The target is the HTH-type transcriptional regulator ZntR from Escherichia coli.

Target sequence: MYRIGELAKMAEVTPDTIRYYEKQQMMEHEVRTEGGFRLYTESDLQRLKFIRHARQLGFSLESIRELLSIRIDPEHHTCQESKGIVQERLQEVEARIAELQSMQRSLQRLNDACCGTAHSSVYCSILEALEQGASGVKSGC

Starting minibinder sequence: HPSSSSSSPSSSLKLAIMRILDRQMTRLMDEFIDAFGDAKFNDEGDDDGDDDYNENDTPEMRREKRAMFAQYDALRKLFDYYKSLP

This is the structural model for those sequences.
């Protein structure tokens, strides 16, 4: 049995994080001591580490709760259910990569369109492009 | 008898609302952990048996934590309501 401070240390989180997960019904203490301190099991430690790893991959709150329900009762769930949750998160990541790649290309074009000179009489094509939108980029050089 | 036409939100609208609420609850969790889950809040002291706060919390931090818990409760209730719709 672990107290909340011990559990937090072992899982590399804070007690506030554990308290928050309990409010979200993702964690549950086994019992309280006579002094009112929460007590947790080794199974609770493994659950907390599981939650921490899922958060690091950017799973949503509900996705984490679904993964936890499968983990608790694996005999009534299929591996394909977990795969479906992972696939959805993967698709979100892939879409974000595509967005970032599009931004990278647009910023590259803006950077290439400007000479970067200190000439005070030079019209700044970067500002012009941002005022007109990406498709309106014109070389100022 | 249920059909494709009902006075309640359609299945795709229900799912869209639930995804928005999930995103909001997820952001709230991330905000809480960013504010109070940092390593510099690493608790050398033990819990004090109180469910909602750290012994070292200022009154302002306790109010902020309670506000975030209440916000989560509201989002969760709304999410569960839509989840229960046919």
């Amino acid at each position: 049995m672990y107290r909340i401070g011990e559990l937090a240390k072992m899982a590399e989180v804070t007690p506030d994080t554990i308290r928050y997960y309990e409010k979200q019904q993702m964690m549950e203490h086994e019992v309280r001591t006579e002094g009112g301190f929460r007590l947790y099991t080794e199974s609770d430690l493994q659950r907390l580490k599981f939650i921490r790893h899922a958060r690091q991959l950017g799973f949503s709150l509900e996705s984490i709760r679904e993964l936890l329900s499968i983990r608790i009762d694996p005999e009534h769930h299929t591996c394909q259910e977990s795969k479906g949750i992972v696939q959805e998160r993967l698709q979100e990541v892939e879409a974000r990569i595509a967005e970032l790649q599009s931004m990278q290309r647009s910023l590259q074009r803006l950077n290439d369109a400007c000479c970067g000179t200190a000439h005070s009489s030079v019209y700044c094509s970067i500002l012009e492009a941002l005022e007109q939108g990406a498709s309106g980029v014109k070389s100022g050089c | 008898h249920p059909s494709s036409s009902s006075s309640s939100p359609s299945s795709s609208l229900k799912l869209a609302i639930m995804r928005i609420l999930d995103r909001q609850m997820t952001r709230l969790m991330d905000e809480f952990i960013d504010a109070f889950g940092d390593a510099k809040f690493n608790d050398e002291g033990d819990d004090d048996g109180d469910d909602d706060y750290n012994e070292n919390d200022t009154p302002e931090m306790r109010r902020e934590k309670r506000a975030m818990f209440a916000q989560y409760d509201a989002l969760r209730k709304l999410f569960d309501y839509y989840k229960s719709l046919p």

All structures and binding effects described here are computed predictions, not experimental measurements.

What Met29Leu + Gly37Thr produces is weaker predicted binding, so the starting design remains the baseline. Met29, on the binder's first helix, rests against the target's Tyr20 and Arg55. Leucine adds target Tyr21 and Leu61, but the binder's Ile33 and Met25 lose their hold on those same residues, so the packing may merely be redistributed. In the binder's loop, Thr37 settles against target Thr14.

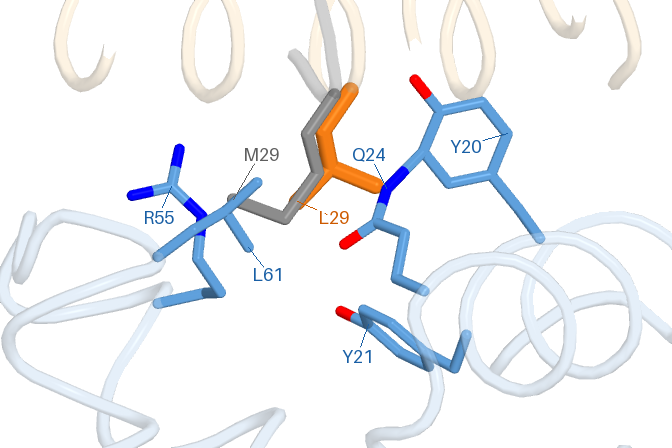
Met29Leu, with the old side chain in gray, the new one in orange, and target Tyr20, Tyr21, Arg55 and Leu61 in blue. These views use one predicted model apiece and draw its polar contacts as dashes; the discussion ignores those that don't recur across predictions.

Glu44Asn + Asp51Gly + Arg76Gln is predicted to weaken binding. On the binder's second helix, Arg76 forms a salt bridge with target Glu62, which neutral glutamine only grazes, a plausible cost. In the loop, Gly51 keeps the backbone hydrogen bond to target Arg38 and adds one to target Arg19, while position 44 stays peripheral.

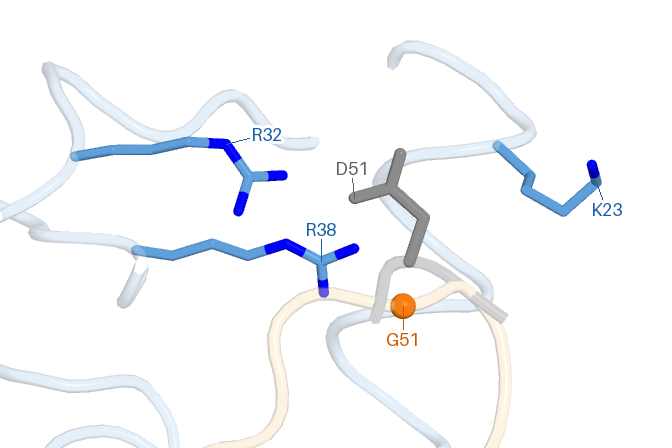
Asp51Gly beside target Lys23, Arg32 and Arg38.

Computed scoring of Phe41Thr + Arg76Val places it below the baseline. Binder position 41 has no lasting contact in either form, while the short, nonpolar Val76 gives up the bridge to target Glu62 and most contact with target Arg65. Together with the previous mutant, this suggests that arginine's reach and charge are useful here.

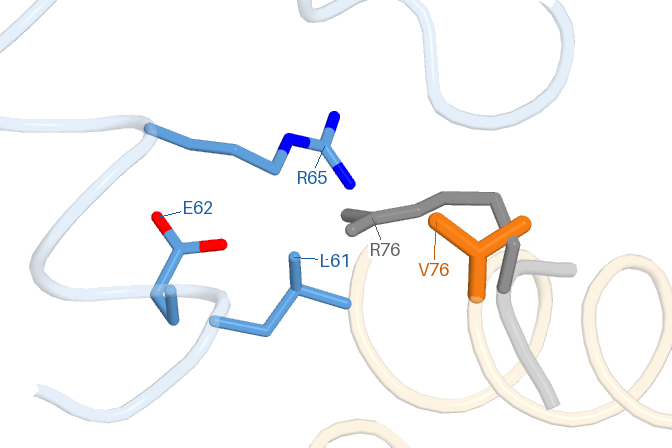
Arg76Val beside target Leu61, Glu62 and Arg65.

When Ile33Asp + Glu44Arg + Tyr72Gln goes into the binder, predicted affinity rises, and this mutant becomes the baseline. On the first helix, Asp33 trades packing against target Thr17, Tyr21 and Arg55 for a hydrogen bond to Thr17 and a salt bridge with Arg55. On the second, where Tyr72 simply leans on target Gln24, Gln72 packs and hydrogen-bonds with both Gln24 and Tyr20. Binder position 44 still only brushes target Lys9. The new polar contacts may explain the gain, but no mutation is isolated.

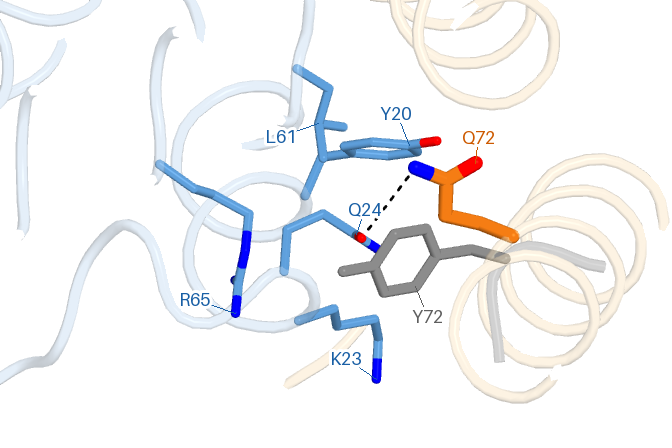
Tyr72Gln among target Tyr20, Lys23 and Gln24.

Asp33Ile + Asp38Gly + Phe41Ala produces essentially unaltered binding in the model, and the baseline stands. Ile33 recovers its packing on target Thr17, Tyr21 and Arg55 at the expense of aspartate's polar bonds, while Gly38 and Ala41 only skim target Thr14. The patch facing position 33 appears to accept either chemistry, as arginine offers both a charged tip and an aliphatic stem.

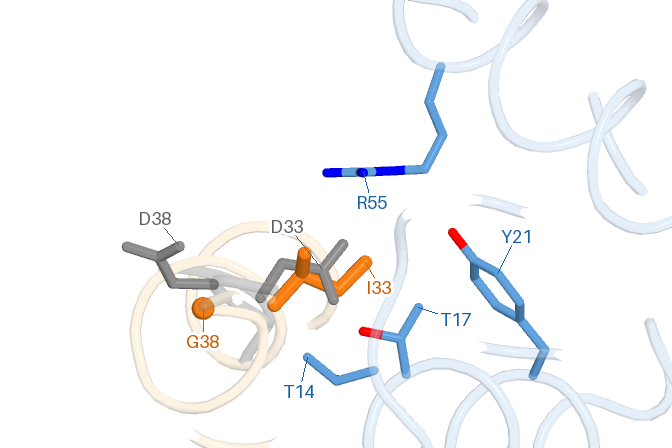
Asp33Ile and Asp38Gly with target Thr14, Thr17, Tyr21 and Arg55.

Phe32Tyr + Ala39Ser + Asn42Ile has no appreciable effect on predicted binding and is not kept. Tyr32 lies against target Asp16 and Tyr20 just as phenylalanine does, with no evident role for its hydroxyl. In the loop, Ser39 finds no stable partner, and position 42 moves from target Pro15 to Lys9 and Thr14.

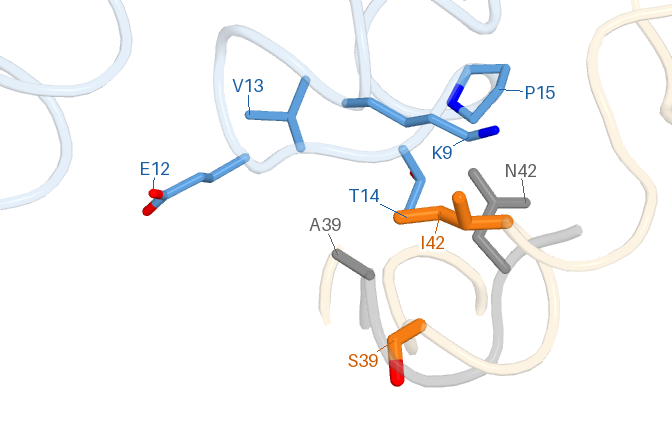
Asn42Ile and Ala39Ser near target Lys9, Thr14 and Pro15.

The prediction for Phe41Ala + Gln72Gly places it above the baseline, which it replaces. Position 41 remains out of steady contact. Gly72 sheds glutamine's side-chain contacts with target Tyr20 and Gln24 but bonds to Gln24 through its backbone. One helical turn away, the binder's Arg76 leaves target Glu62 and the like charge of Arg65 to lie on target Gln24 and hydrogen-bond to the Lys23 backbone. Removing the side chain may let this helix fit the target better.

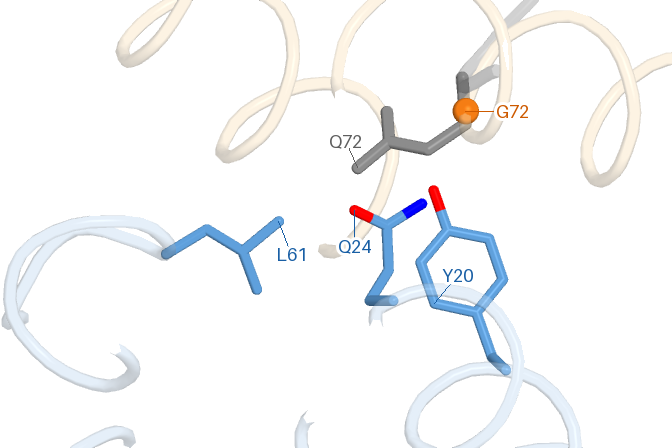
Gln72Gly facing target Tyr20, Gln24 and Leu61.

With Asp51Trp + Met68Leu + Gly72Gln in the binder, predicted affinity falls. Gln72 regains its hydrogen bonds to target Tyr20 and Gln24, Leu68 loses a faint contact with that tyrosine, and Trp51 preserves the backbone bond to target Arg19. Elsewhere, the salt bridge from binder Asp52 to target Lys23 disappears. The result fits a preference for glycine at 72, although the other mutations may contribute.

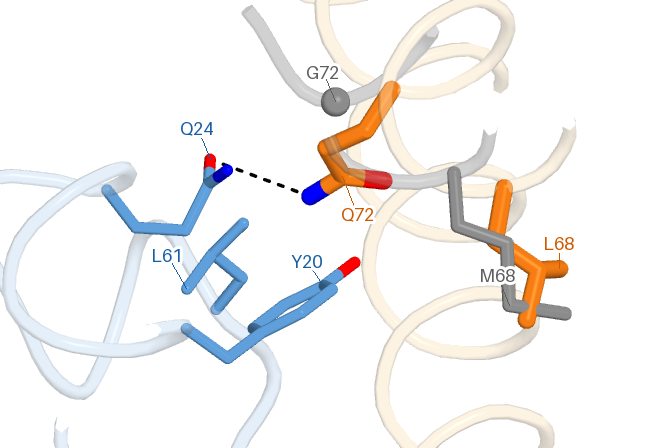
Gly72Gln and Met68Leu with target Tyr20, Gln24 and Leu61.

What Arg44Asn + Gly49Asn + Gly72Ser produces is weaker modelled binding. Ser72 adds a side-chain hydrogen bond to target Gln24 and touches target Tyr20, Asn49 settles on target Phe37, and position 44 stays free. However, binder Met25 parts from target Leu61, and binder Phe36 loses its backbone bond to target Thr14. Replacing the glycines may buy local contacts at a cost to the wider fit.

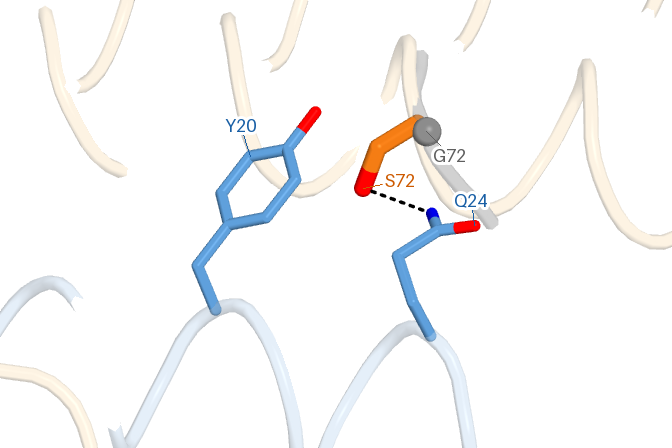
Gly72Ser beside target Tyr20 and Gln24.

Gly37Asn + Ala39Gly + Asp47Lys is expected to weaken binding. The loop's Asp47 lies on target Pro15 and pairs with target Arg19, despite the nearby negative charge of target Asp16. Lysine holds none of these contacts. Since binder positions 37 and 39 scarcely engage the target, the charge reversal is a likely cause, though altered loop flexibility could also matter.

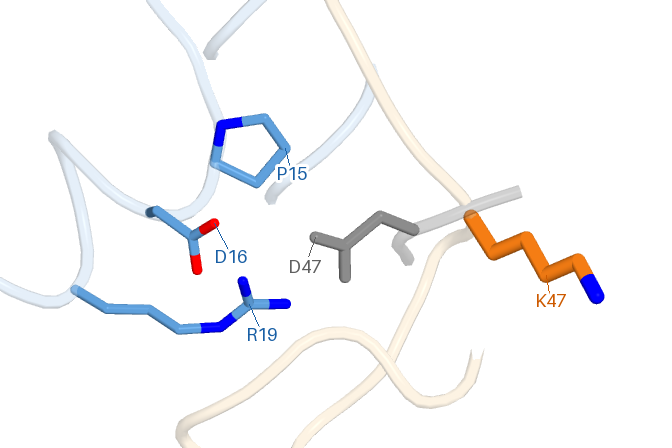
Asp47Lys near target Pro15, Asp16 and Arg19.

Computed scoring puts Phe36Ser + Phe69Trp + Asp80Tyr below the baseline. At the end of the first helix, Ser36 loses both phenylalanine's packing on target Asp16 and the backbone bond to target Thr14. On the second helix, Trp69 keeps target Lys23 but exchanges Tyr20 for Arg19, and Tyr80 replaces a salt bridge to target Arg65 with a hydrogen bond to target Glu62. Any of these could account for the decline.

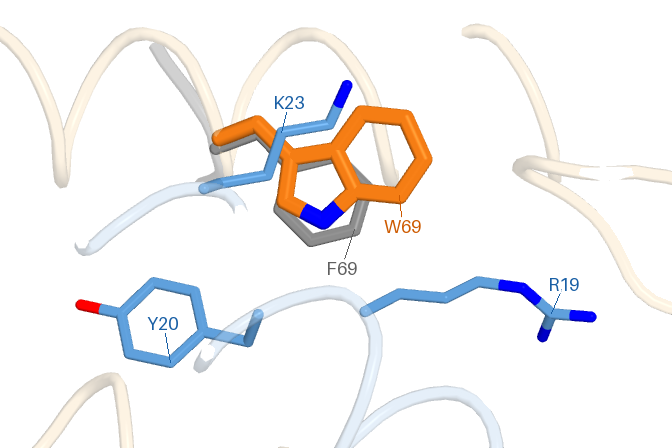
Phe69Trp with target Arg19, Tyr20 and Lys23.

When Leu28Ala + Asp33Ile enters the binder, predicted affinity holds, and the baseline is unchanged. Position 28 hardly reaches target Tyr20 with either side chain, so trimming it probably costs little. Ile33 again substitutes packing on target Thr17, Tyr21 and Arg55 for polar bonds, in what looks like an even exchange.

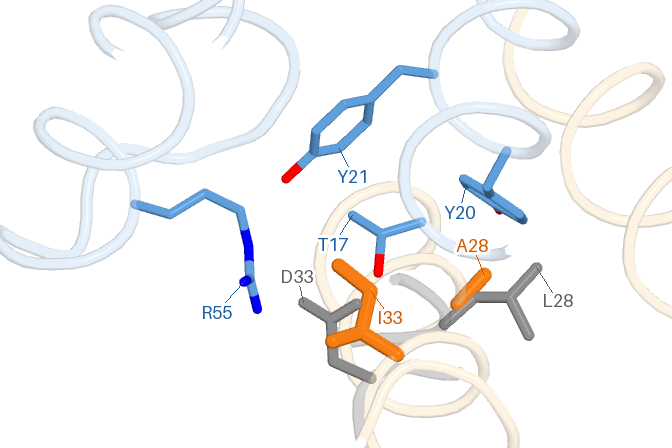
Asp33Ile and Leu28Ala with target Thr17, Tyr20, Tyr21 and Arg55.

Met25Ser + Asp33Glu + Arg44Lys yields much the same predicted binding and is not carried forward. The longer Glu33 retains the salt bridge with target Arg55 and moves its hydrogen bond from target Thr17 to Tyr21. Ser25 gives up most of methionine's contact with target Leu61, a loss that seems small or compensated. Lys44, like arginine, has no regular partner.

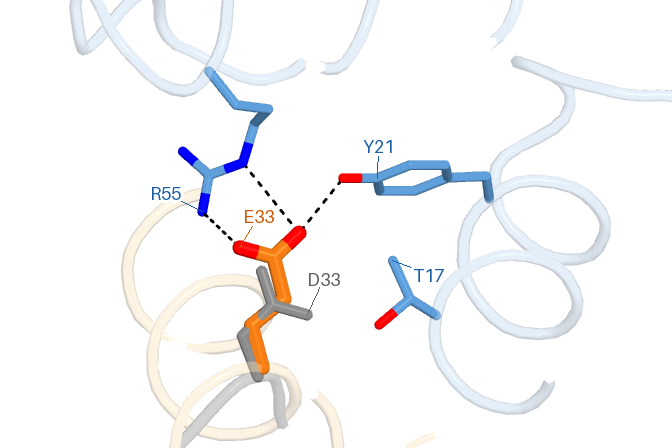
Asp33Glu beside target Thr17, Tyr21 and Arg55.

Asp22Leu + Asp30Glu + Gly49Asp greatly weakens predicted binding. The mutant cannot be placed reliably on the target, so only the old contacts offer clues. Binder Asp22 hydrogen-bonds to target Ser60 and the backbone of Glu62, which a leucine side chain cannot do. Binder Asp30 pairs with target Arg55, and Gly49 lightly borders target residues including Phe37 and Arg38. Losing Asp22 is an obvious suspect, but its effect cannot be separated from the others.

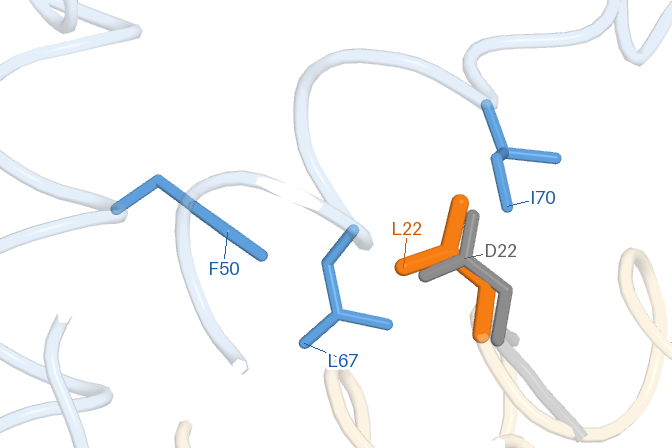
Asp22Leu with target Phe50, Leu67 and Ile70, the old binder laid onto the new pose.

The prediction for Asp33Ile + Lys40Asn + Phe69Trp places it slightly above the baseline, and all three mutations are carried forward. Ile33 returns from polar bonding to packing on target Thr17, Tyr21 and Arg55, while position 40 stays unengaged. Trp69 this time keeps both of phenylalanine's partners, target Tyr20 and Lys23, and binder Asn54 gains hydrogen bonds to target Asp16 and Arg19. The broader ring may help when it stays on Tyr20, but the gain is small and cannot be assigned to one mutation.

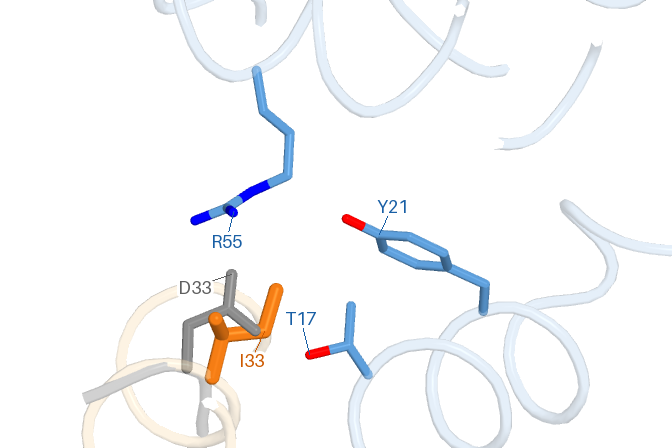
Asp33Ile against target Thr17, Tyr21 and Arg55.

With Met25Lys + Thr26Phe + Phe79Tyr in the binder, predicted affinity falls sharply. The pose shifts, and binder Asp22 loses its bonds to target Ser60 and Glu62. Thr26 normally sits on target Ser60 and hydrogen-bonds to the Leu61 backbone, whereas Phe26 lacks the hydroxyl and spreads over target Leu61, Glu62 and Arg65. Lys25 leaves target Leu61 and approaches the like charge of Arg65, and Tyr79 loses target Glu62. Bulk at position 26 plausibly helps displace the helix.

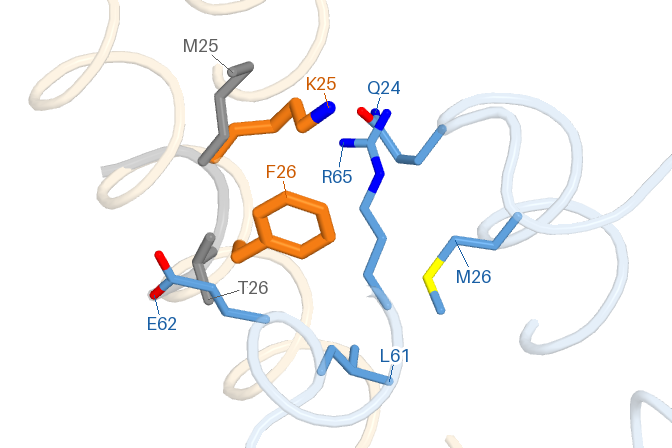
Thr26Phe and Met25Lys with target Gln24, Leu61, Glu62 and Arg65, the old binder laid onto the new pose.

What Asp22Asn + Thr26Tyr + Arg76Gln produces is far weaker predicted binding, with no trustworthy bound arrangement. In the baseline, Asp22 and Thr26 grip the target's Ser60 to Glu62 segment, while Arg76 lies along target Gln24, Gln25 and Arg65. Removing aspartate's charge and placing a large ring nearby probably undoes that grip, although the new contacts cannot be read.

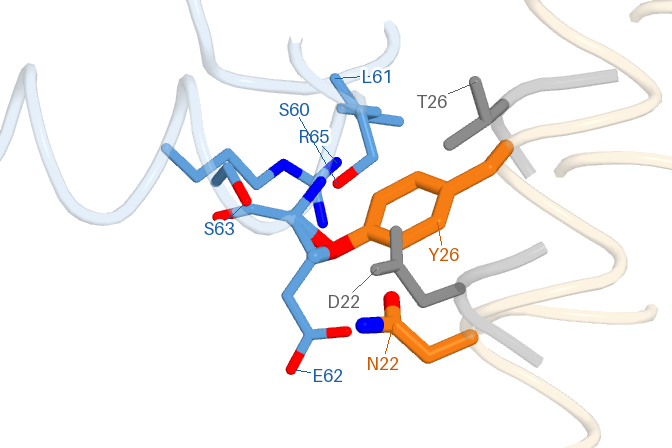
Thr26Tyr and Asp22Asn near target Ser60, Leu61 and Glu62.

Thr26Ser + Asp38Gly + Glu64Gln has little effect on modelled binding, and the baseline stays. Ser26 loses threonine's packing on target Ser60 but keeps the hydrogen bond to the target's Leu61 backbone. Binder positions 38 and 64 have little or no contact before or after. A small side chain with a hydroxyl therefore seems sufficient at 26.

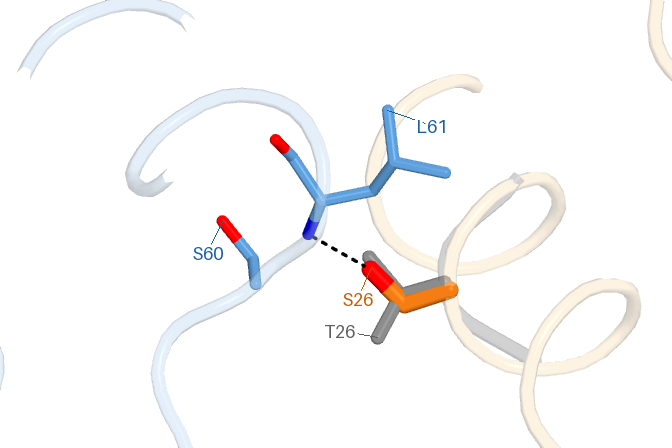
Thr26Ser beside target Ser60 and Leu61.

Computed scoring of Thr26Phe + Asn54Asp + Phe79Tyr places it far below the baseline. Phe26 touches target Ser60 and Leu61 without the backbone hydrogen bond, and binder Asp22 loses its own bond to Ser60. Asp54 forfeits asparagine's bonds to target Asp16 and Arg19, while Tyr79 stays on target Glu62 and adds a hydrogen bond. Every mutant with an aromatic residue at 26 fares much worse, which implicates that position without isolating it.

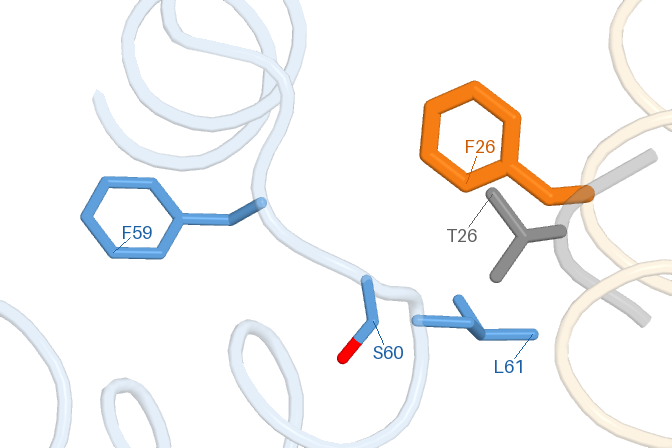
Thr26Phe beside target Phe59, Ser60 and Leu61.

The best design overall is the baseline established by Asp33Ile + Lys40Asn + Phe69Trp. It differs from the start by Lys40Asn + Phe41Ala + Glu44Arg + Phe69Trp + Tyr72Gly, and it is predicted to bind far better, with a confidently modelled interface.

Final sequence: HPSSSSSSPSSSLKLAIMRILDRQMTRLMDEFIDAFGDANANDRGDDDGDDDYNENDTPEMRREKRAMWAQGDALRKLFDYYKSLP

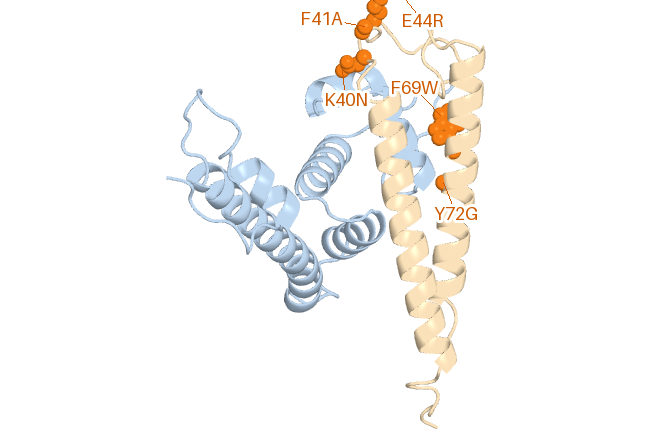
The whole final complex, with the target pale blue, the binder pale orange, and side chains that differ from the start as orange spheres.

The predictions favor a binder whose first helix meets the target's Ser60 to Glu62 segment with short hydrogen-bonding side chains: aspartate at 22 and threonine or serine at 26. Further along, binder Met29, Phe32 and Phe36 supply packing around target Asp16, Tyr20 and Leu61, and binder Asp30 pairs with target Arg55. Position 33 accepts either isoleucine or an acidic residue.

On the second helix, they favor an aromatic ring at 69 against target Tyr20 and Lys23, glycine at 72 next to target Gln24, and arginine at 76. Binder Asp80 and Lys83 complement target Arg65 and Glu62. The loop is more permissive at 38 to 42 and at 44, but offers polar contacts through Asp52 and Asn54.

The changes to avoid, each seen only alongside other mutations, are above all an aromatic residue at 26 and the replacement of Asp22, followed by shortening Arg76, adding a side chain at 72, reversing the charge at 47 and removing the ring at 36.